Edits to a minibinder against a bacterial PqqD family protein

The starting design was an 83-residue minibinder that lay against its target, a bacterial PqqD family protein, through an N-terminal strand and two helices. All structures and outcomes described here came from a structural model, and remain unverified predictions.

Target sequence: MRILKLSDNVSLKQYQEKYMLFDNLNGNIYKLNRLSYEILLLCDGKSTDEDIINNIINNFAVSTEKAAKDFDDIINTLLDKHYVLNII

Starting design: MSMEEIKYTPENFPEIFDFLINPKANPGFVKRVIEKLIDVLRASRKGAKEIDKIIILEDGKYSFELKEEDGNPVLEIEPIKEQ

The predicted pose of the binder on its target:
């Protein structure tokens, strides 16, 4: 069980159908798909993995299996880059 | 692919600018991105392509100018004073 928070050093941005993550310290720019953007919006330092996955299932037309896989893919990548933090 | 890093190459400069303008990015972040673009230009040993635009950031409008002085790229970003 993890409690996930987006680093204060990154910014999520959305304009029309473009979704982006900005690394404010290094100036790196990443394109995101919409589901990844929505997952990262839920990384509020209060929600567990289960809370976030359940929110995605309830609000998007995706199976539990796909939601959990897409969640794991983006979260593990961003934990490795320190863009997402596990605060416990 | 859920996340893709945008590479800093001269071919990607128009797309990078588009991302910065469209999401109304923070001015400090914009300056850092532009510094990386200048570093790419200097490393490639190509002259700066002049750009003179008005951009809209989170805290207002800015005059953005990329030009060449003495063979070196120079970036100037200044807020536009509104009356």
């Amino acid at each position: 069980m993890r409690i996930l928070k987006l680093s204060d050093n990154v910014s999520l941005k959305q304009y029309q159908e473009k979704y982006m993550l900005f690394d404010n310290l290094n100036g790196n720019i990443y394109k995101l798909n919409r589901l990844s953007y929505e997952i990262l919006l839920l990384c509020d330092g209060k929600s567990t993995d289960e809370d976030i996955i359940n929110n995605i299932i309830n609000n998007f037309a995706v199976s539990t299996e796909k939601a959990a896989k897409d969640f794991d893919d983006i979260i593990n990548t961003l934990l490795d880059k320190h863009y997402v933090l596990n605060i416990i | 692919m859920s996340m893709e890093e945008i590479k800093y190459t001269p071919e990607n400069f128009p797309e990078i600018f588009d991302f910065l303008i469209n999401p109304k990015a923070n001015p400090g972040f914009v300056k850092r991105v532009i510094e990386k673009l200048i570093d790419v230009l200097r490393a490639s040993r190509k002259g700066a392509k002049e750009i003179d635009k008005i951009i809209i950031l989170e805290d207002g409008k800015y005059s953005f100018e990329l030009k060449e002085e003495d063979g070196n790229p120079v970036l100037e970003i200044e807020p536009i004073k509104e009356q």

The binder's Ser2, Glu4 and Ile6 paired backbone to backbone with the target's Asn33, Lys31 and Ile29, while its Met3 rested among largely hydrophobic side chains. The first helix covered the target's Tyr15, Met20 and Phe22, and the second followed the target's turn from Asp23 to Asn28. Each trial edited the binder, starting from the best design so far, and was judged against that design.

The first trial combined Met1→Leu/Pro23→Gln. Met1 had only grazed the target's Asn33, while Pro23, in the first helix, lay against the target's Lys13, Met20 and Phe22. Under these edits, predicted binding was better, and both were carried forward. Leu1 remained peripheral, and Gln23 kept Lys13 and Phe22 but left Met20. Removing a proline may have eased the helix, although neither edit could be credited separately.

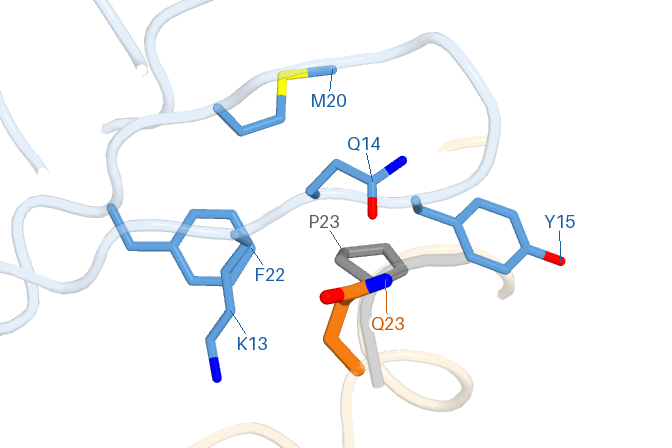
Pro23→Gln beside the target's Lys13, Met20 and Phe22, with the old side chain gray, the new one orange and target residues blue. Throughout, dashed lines are the polar contacts of just the one model drawn; the text follows the consensus of the predictions, so the two can differ.

Met3→Asp/Arg32→Ser altered the strand and second helix together. Met3 had touched the target's Tyr30, Leu32, Ile74, Leu78 and Lys81, and Arg32 had hydrogen-bonded to the target's backbone at Asn24 and Leu25. The pair was predicted to fall far short of the best design so far, and was discarded. The model could no longer place the binder reliably. Burying a carboxylate, losing arginine's reach, or both could have been responsible.

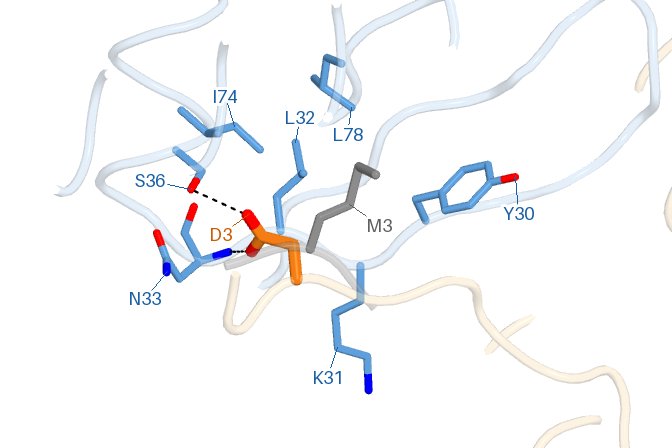
Met3→Asp with the target's Tyr30, Leu32, Ile74 and Leu78.

Val33→Asn replaced a second-helix residue that sat against the target's Gly27. The edit was expected to weaken binding and was dropped. The asparagine hydrogen-bonded to Gly27's backbone and touched the target's Ile29, but the binder's Tyr8 and Arg32 lost their bonds to Gly27 and Leu25, respectively. The new amide apparently disturbed its neighbours more than it contributed.

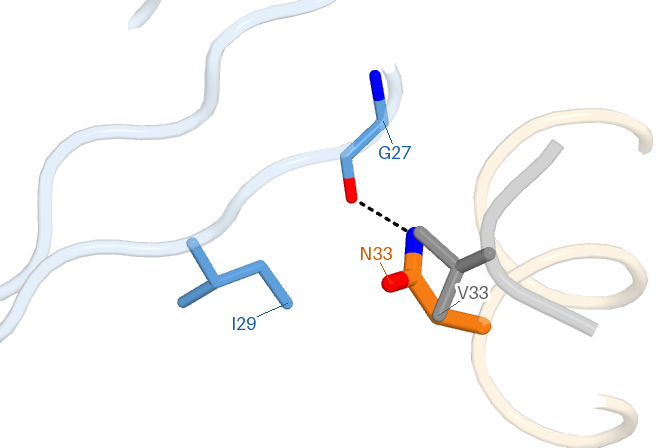
Val33→Asn with the target's Gly27 and Ile29.

The next trial was Ser2→Lys/Gln23→Pro. Ser2 had paired with the backbone of the target's Asn33, and Gln23 had contacted the target's Lys13 and Phe22. Predicted affinity was diminished, so neither edit was kept. Lys2 preserved the pairing and added a salt bridge to the target's Asp70, while Pro23 touched the same residues as glutamine. Proline may have constrained the helix, but this trial could not separate the edits.

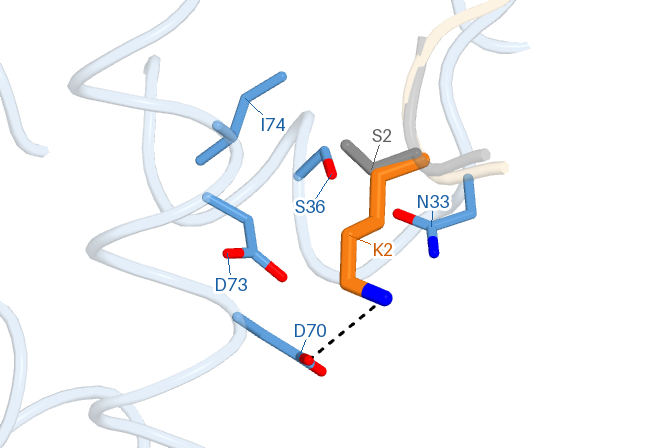
Ser2→Lys with the target's Asn33, Asp70 and Asp73.

Glu4→Pro fell in the strand, where the glutamate's backbone bonded to the target's Lys31. Modelled binding moved downward, and Glu4 stayed. The bond survived, the proline ring leaned on Lys31, and the binder's Glu5 reached the target's Asn28. These contacts did not explain the decline, though proline's restricted geometry often suits strands poorly.

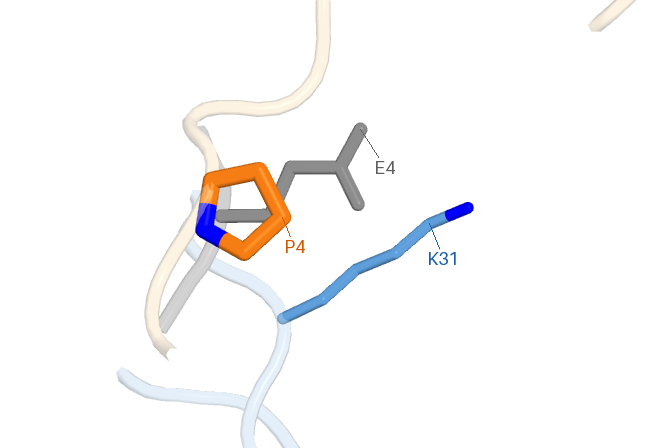
Glu4→Pro with the target's Lys31.

Lys36→Asp reversed a charge on the second helix, where lysine had touched the target's Gly27 and hydrogen-bonded to Asn28 and the backbone of Asn26. The computed verdict on binding was unfavorable, and lysine was retained. Aspartate made no lasting contact with the target, probably because it was too short and could not donate hydrogen bonds.

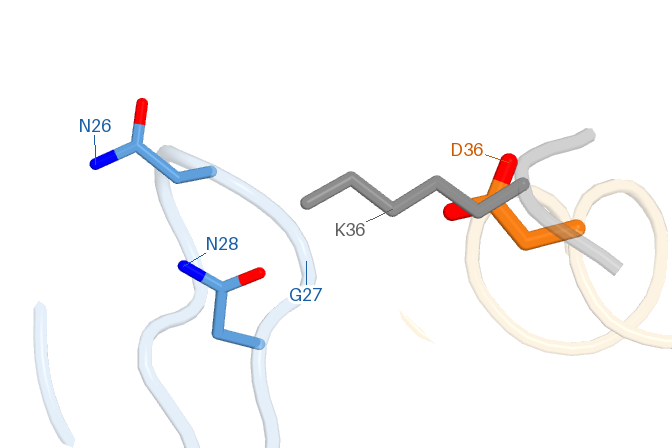
Lys36→Asp with the target's Asn26, Gly27 and Asn28.

Glu4→Phe returned to the strand residue paired with the target's Lys31. Under this edit, predicted binding was essentially unaffected, and it was not adopted. Phenylalanine kept the backbone bond and lay along Lys31, while the binder's Gln23 lost the target's Phe22. A negative charge at position 4 therefore seemed dispensable.

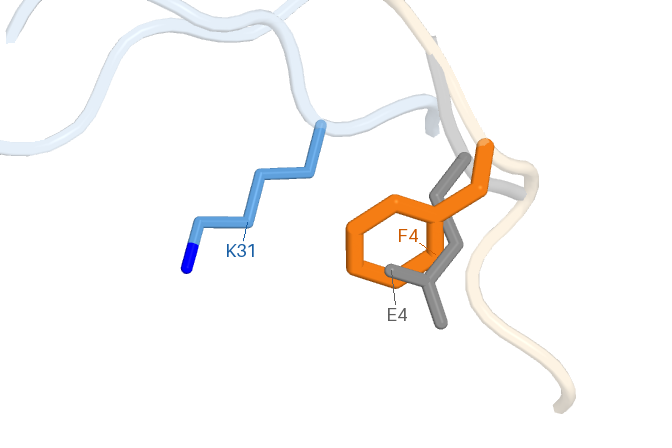
Glu4→Phe with the target's Lys31.

Phe19→Leu changed a first-helix residue that rested on the target's Tyr15, Met20 and Phe22. The variant outperformed the best design so far in predicted binding and took its place. Leucine held those contacts and added the target's Ile29, although the binder's Ile6 lost Met20. A smaller, more flexible hydrophobic side chain may have settled into this patch more easily than a rigid ring.

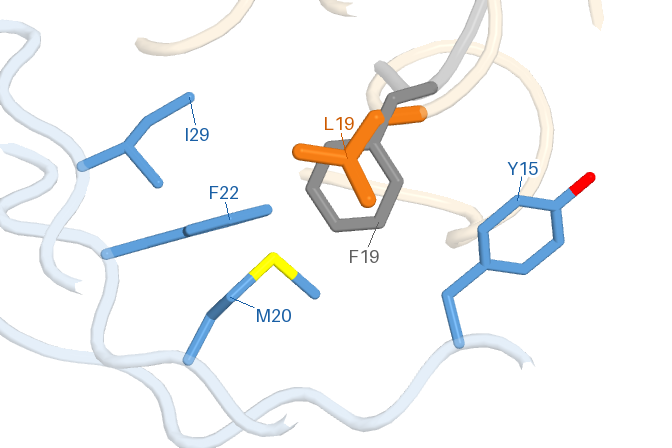
Phe19→Leu with the target's Tyr15, Met20, Phe22 and Ile29.

Met3→Ile introduced a branched side chain where methionine had met the target's Tyr30, Leu32, Ile74, Leu78 and Lys81. It was expected to weaken binding and was set aside. Isoleucine stayed with Tyr30, Leu32 and Ile74 but no longer reached Leu78 or Lys81. Since the residue remained hydrophobic, an awkward fit of its branch near the backbone was a plausible cause.

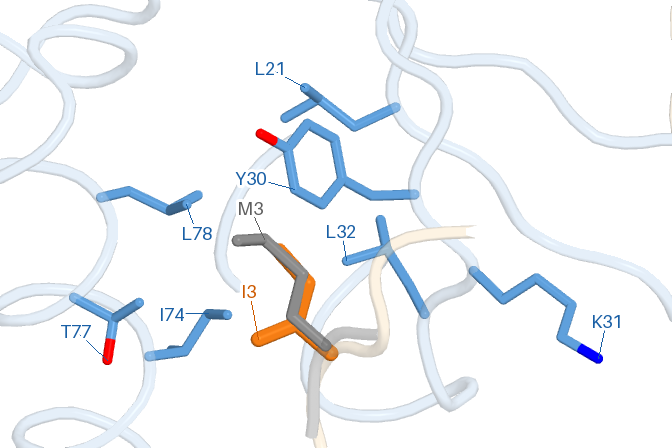
Met3→Ile with the target's Tyr30, Leu32, Ile74 and Leu78.

Met3→Arg placed a long, charged side chain in the same pocket, between the target's Tyr30 and Leu32 and the helix carrying Ile74 and Leu78. Predicted affinity was greatly diminished, and methionine remained. No dependable bound arrangement emerged. This lone edit suggested that the pocket could not accommodate a bulky charged group, and it made Asp3 a stronger suspect in the earlier pair.

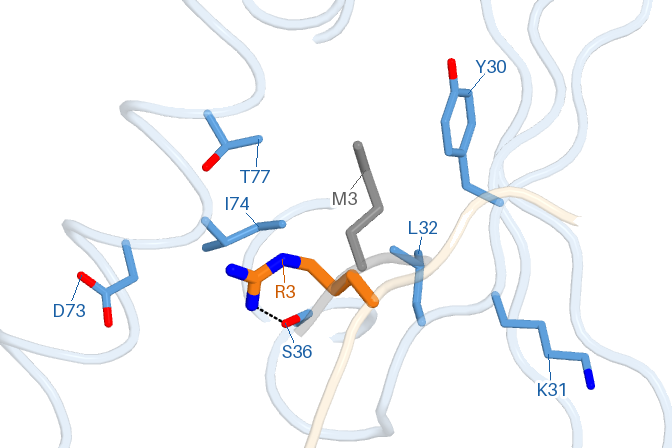
Met3→Arg with the target's Tyr30, Leu32 and Ile74.

Ile6→Arg changed the residue just beyond the strand, which had paired with the backbone of the target's Ile29 and touched the side chains of Ile29 and Lys31. The predicted direction for binding was downward, and the edit was rejected. Arginine kept both interactions with Ile29 but brought its positive charge close to Lys31. Repulsion probably outweighed a new salt bridge between the binder's Glu15 and the target's Lys18.

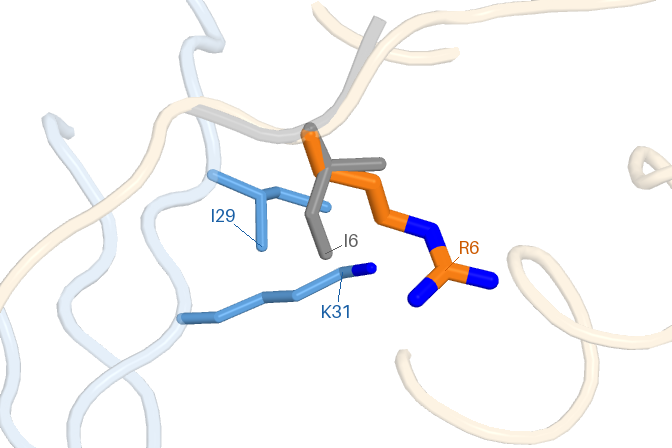
Ile6→Arg with the target's Ile29 and Lys31.

Glu4→Thr put a short polar residue at the backbone pairing with the target's Lys31. The modelled verdict on binding was unfavorable, so glutamate stayed. The pairing persisted, and the contacts offered no explanation. Loss of charge alone was unlikely to account for it, since phenylalanine had been tolerated.

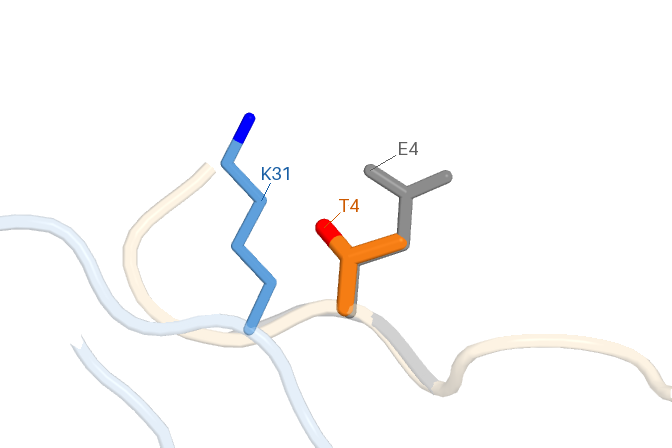
Glu4→Thr with the target's Lys31.

Glu5→Ser/Tyr8→Leu changed a strand residue lying on the target's Tyr30 and a loop residue hydrogen-bonded to the backbone of the target's Gly27. Under this pair, predicted binding was worse, and neither edit was retained. Ser5 still touched Tyr30, but Leu8 had no steady partner on the target. Losing the tyrosine hydroxyl may have mattered, though its effect could not be separated from the serine's.

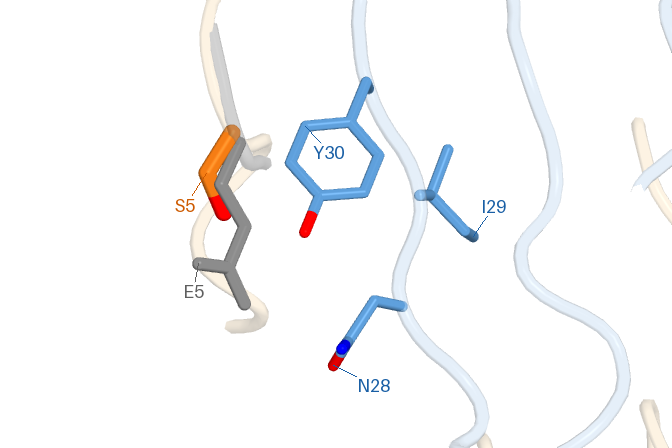
Glu5→Ser with the target's Asn28, Ile29 and Tyr30.

Gln23→Val revisited the first helix, where glutamine now touched the target's Lys13 and Phe22 and made backbone-mediated hydrogen bonds with Lys13 and Gln14. In predicted binding it surpassed the best design so far, and it was carried forward. Valine gave up the hydrogen bonds but stayed against Lys13 and Phe22. A compact nonpolar group evidently suited the aromatic ring and the lysine's hydrocarbon stem, perhaps because it avoided the cost of stripping water from an amide.

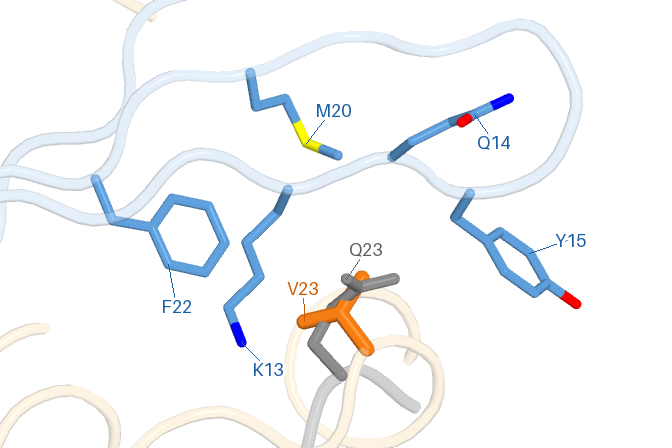
Gln23→Val with the target's Lys13, Gln14 and Phe22.

Lys24→Asp reversed the charge of a loop residue that only brushed the target's Lys13. It was expected to weaken binding and was not kept. Aspartate remained just as marginal, so direct contacts did not explain the result. An opposite charge near Lys13 was not in itself an advantage.

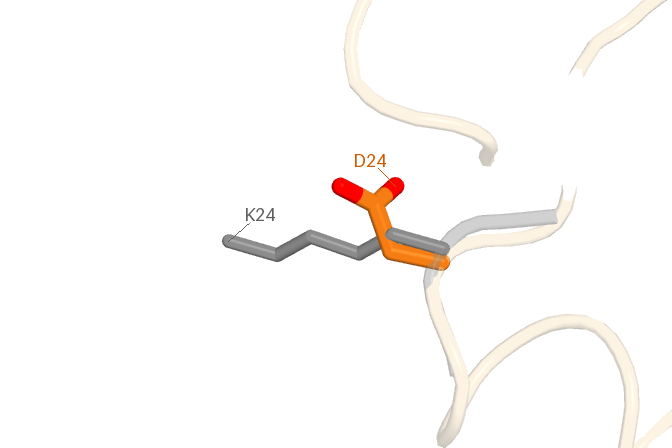
Lys24→Asp, with no target residue close enough to be drawn.

Val23→Asp put a carboxylate where valine had rested on the target's Lys13 and Phe22. Predicted affinity fell sharply, and valine stayed. Aspartate formed a salt bridge with Lys13, but its own packing disappeared, and the binder's Leu20 also lost Phe22. The ion pair apparently could not repay the disruption of the nonpolar contacts around that ring.

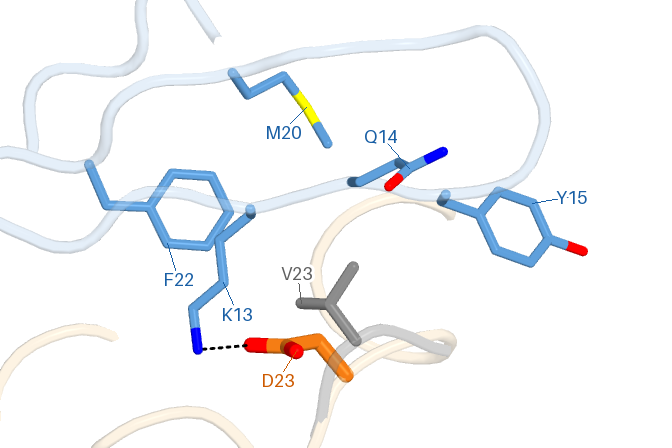
Val23→Asp with the target's Lys13 and Phe22.

Ser2→Lys was then tried alone, at the residue paired with the backbone of the target's Asn33. Modelled binding moved in neither direction, and serine was retained. Lysine kept the pairing, lay against the target's Asn33, Asp70 and Asp73, and formed a salt bridge with Asp70. That bridge was probably too exposed to water to add much. The result also pointed to Pro23 as the likelier liability in the earlier pair, although the background had since changed.

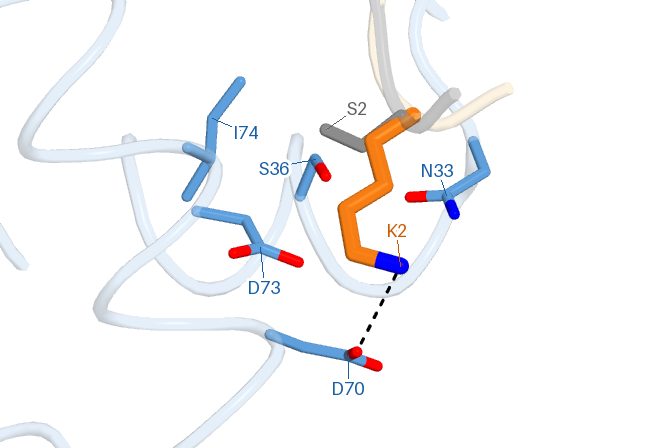
Ser2→Lys with the target's Asn33, Asp70 and Asp73.

Ala25→Met enlarged a loop residue that scarcely reached the target's Phe22. The predicted verdict on binding was unfavorable, and alanine stayed. Methionine did meet Phe22, but the binder's Leu20 lost that ring, its Phe29 lost the target's Asn28, and its Arg32 lost the bond to the target's Asn24. Despite some gains elsewhere, the added bulk seemed to displace useful contacts.

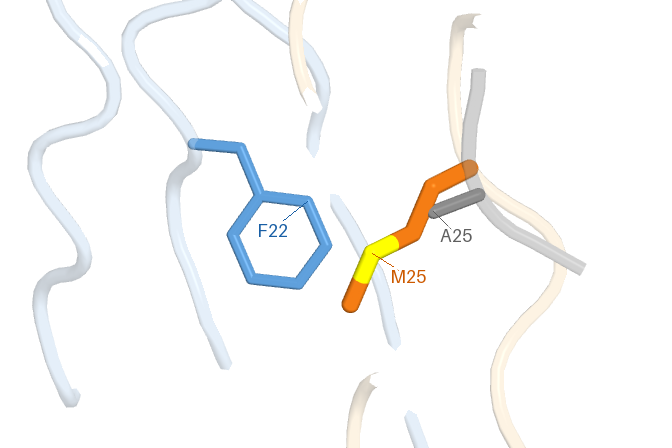
Ala25→Met with the target's Phe22.

Met3→Ala trimmed the strand side chain that had contacted the target's Tyr30, Leu32, Ile74, Leu78 and Lys81. Under this edit, predicted binding was about the same, and it was not adopted. Alanine only skimmed the pocket, and the binder's Ser2 lost its pairing with the target's Asn33. The contacts did not explain this tolerance, but it suggested that leaving the pocket underfilled cost less than inserting an ill-fitting or charged group.

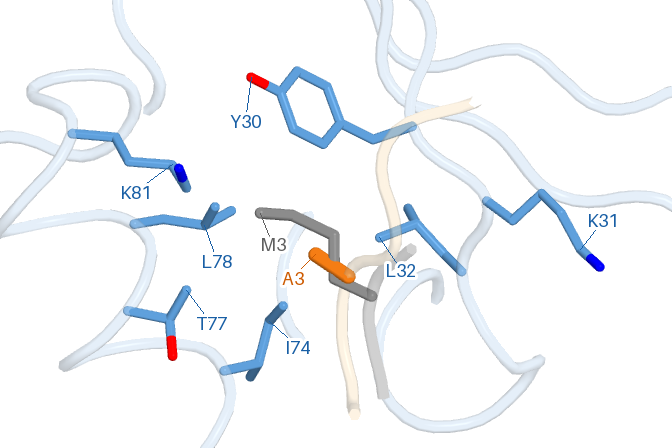
Met3→Ala with the target's Tyr30, Leu32, Ile74, Leu78 and Lys81.

The best design overall carried Met1→Leu/Phe19→Leu/Pro23→Val. It was predicted to bind far better than the starting design, and its interface was modelled with confidence.

Final design: LSMEEIKYTPENFPEIFDLLINVKANPGFVKRVIEKLIDVLRASRKGAKEIDKIIILEDGKYSFELKEEDGNPVLEIEPIKEQ

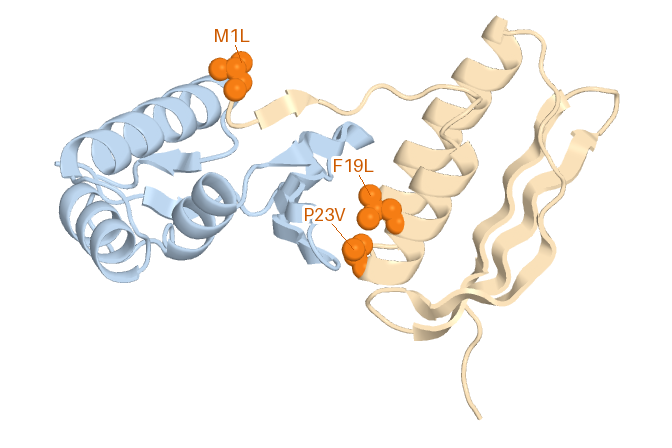
The final complex, with the target pale blue, the binder pale orange and side chains that differ from the start as orange spheres.

The predictions favored a binder whose positions 2, 4 and 6 paired with the backbone of the target's Asn33, Lys31 and Ile29. Position 3 suited an unbranched nonpolar residue, methionine or alanine, over isoleucine and especially arginine. Position 4 accepted glutamate or phenylalanine but fared worse with proline or threonine, and position 6 preferred isoleucine to a positive charge beside the target's Lys31.

On the first helix, the model favored modest hydrophobic side chains, with Leu19 against the target's Met20 and Val23 against its Lys13 and Phe22, supported by the binder's Leu20 and a small residue at position 25. The target's turn was covered by the binder's Phe29 and Val33, and received hydrogen bonds from its Tyr8, Arg32 and Lys36; replacing Val33 or Lys36 alone lowered predicted binding. The predictions disfavored aspartate at binder positions 23, 24 and 36, and gave little reason to pursue new salt bridges or extra bulk at the expense of existing packing.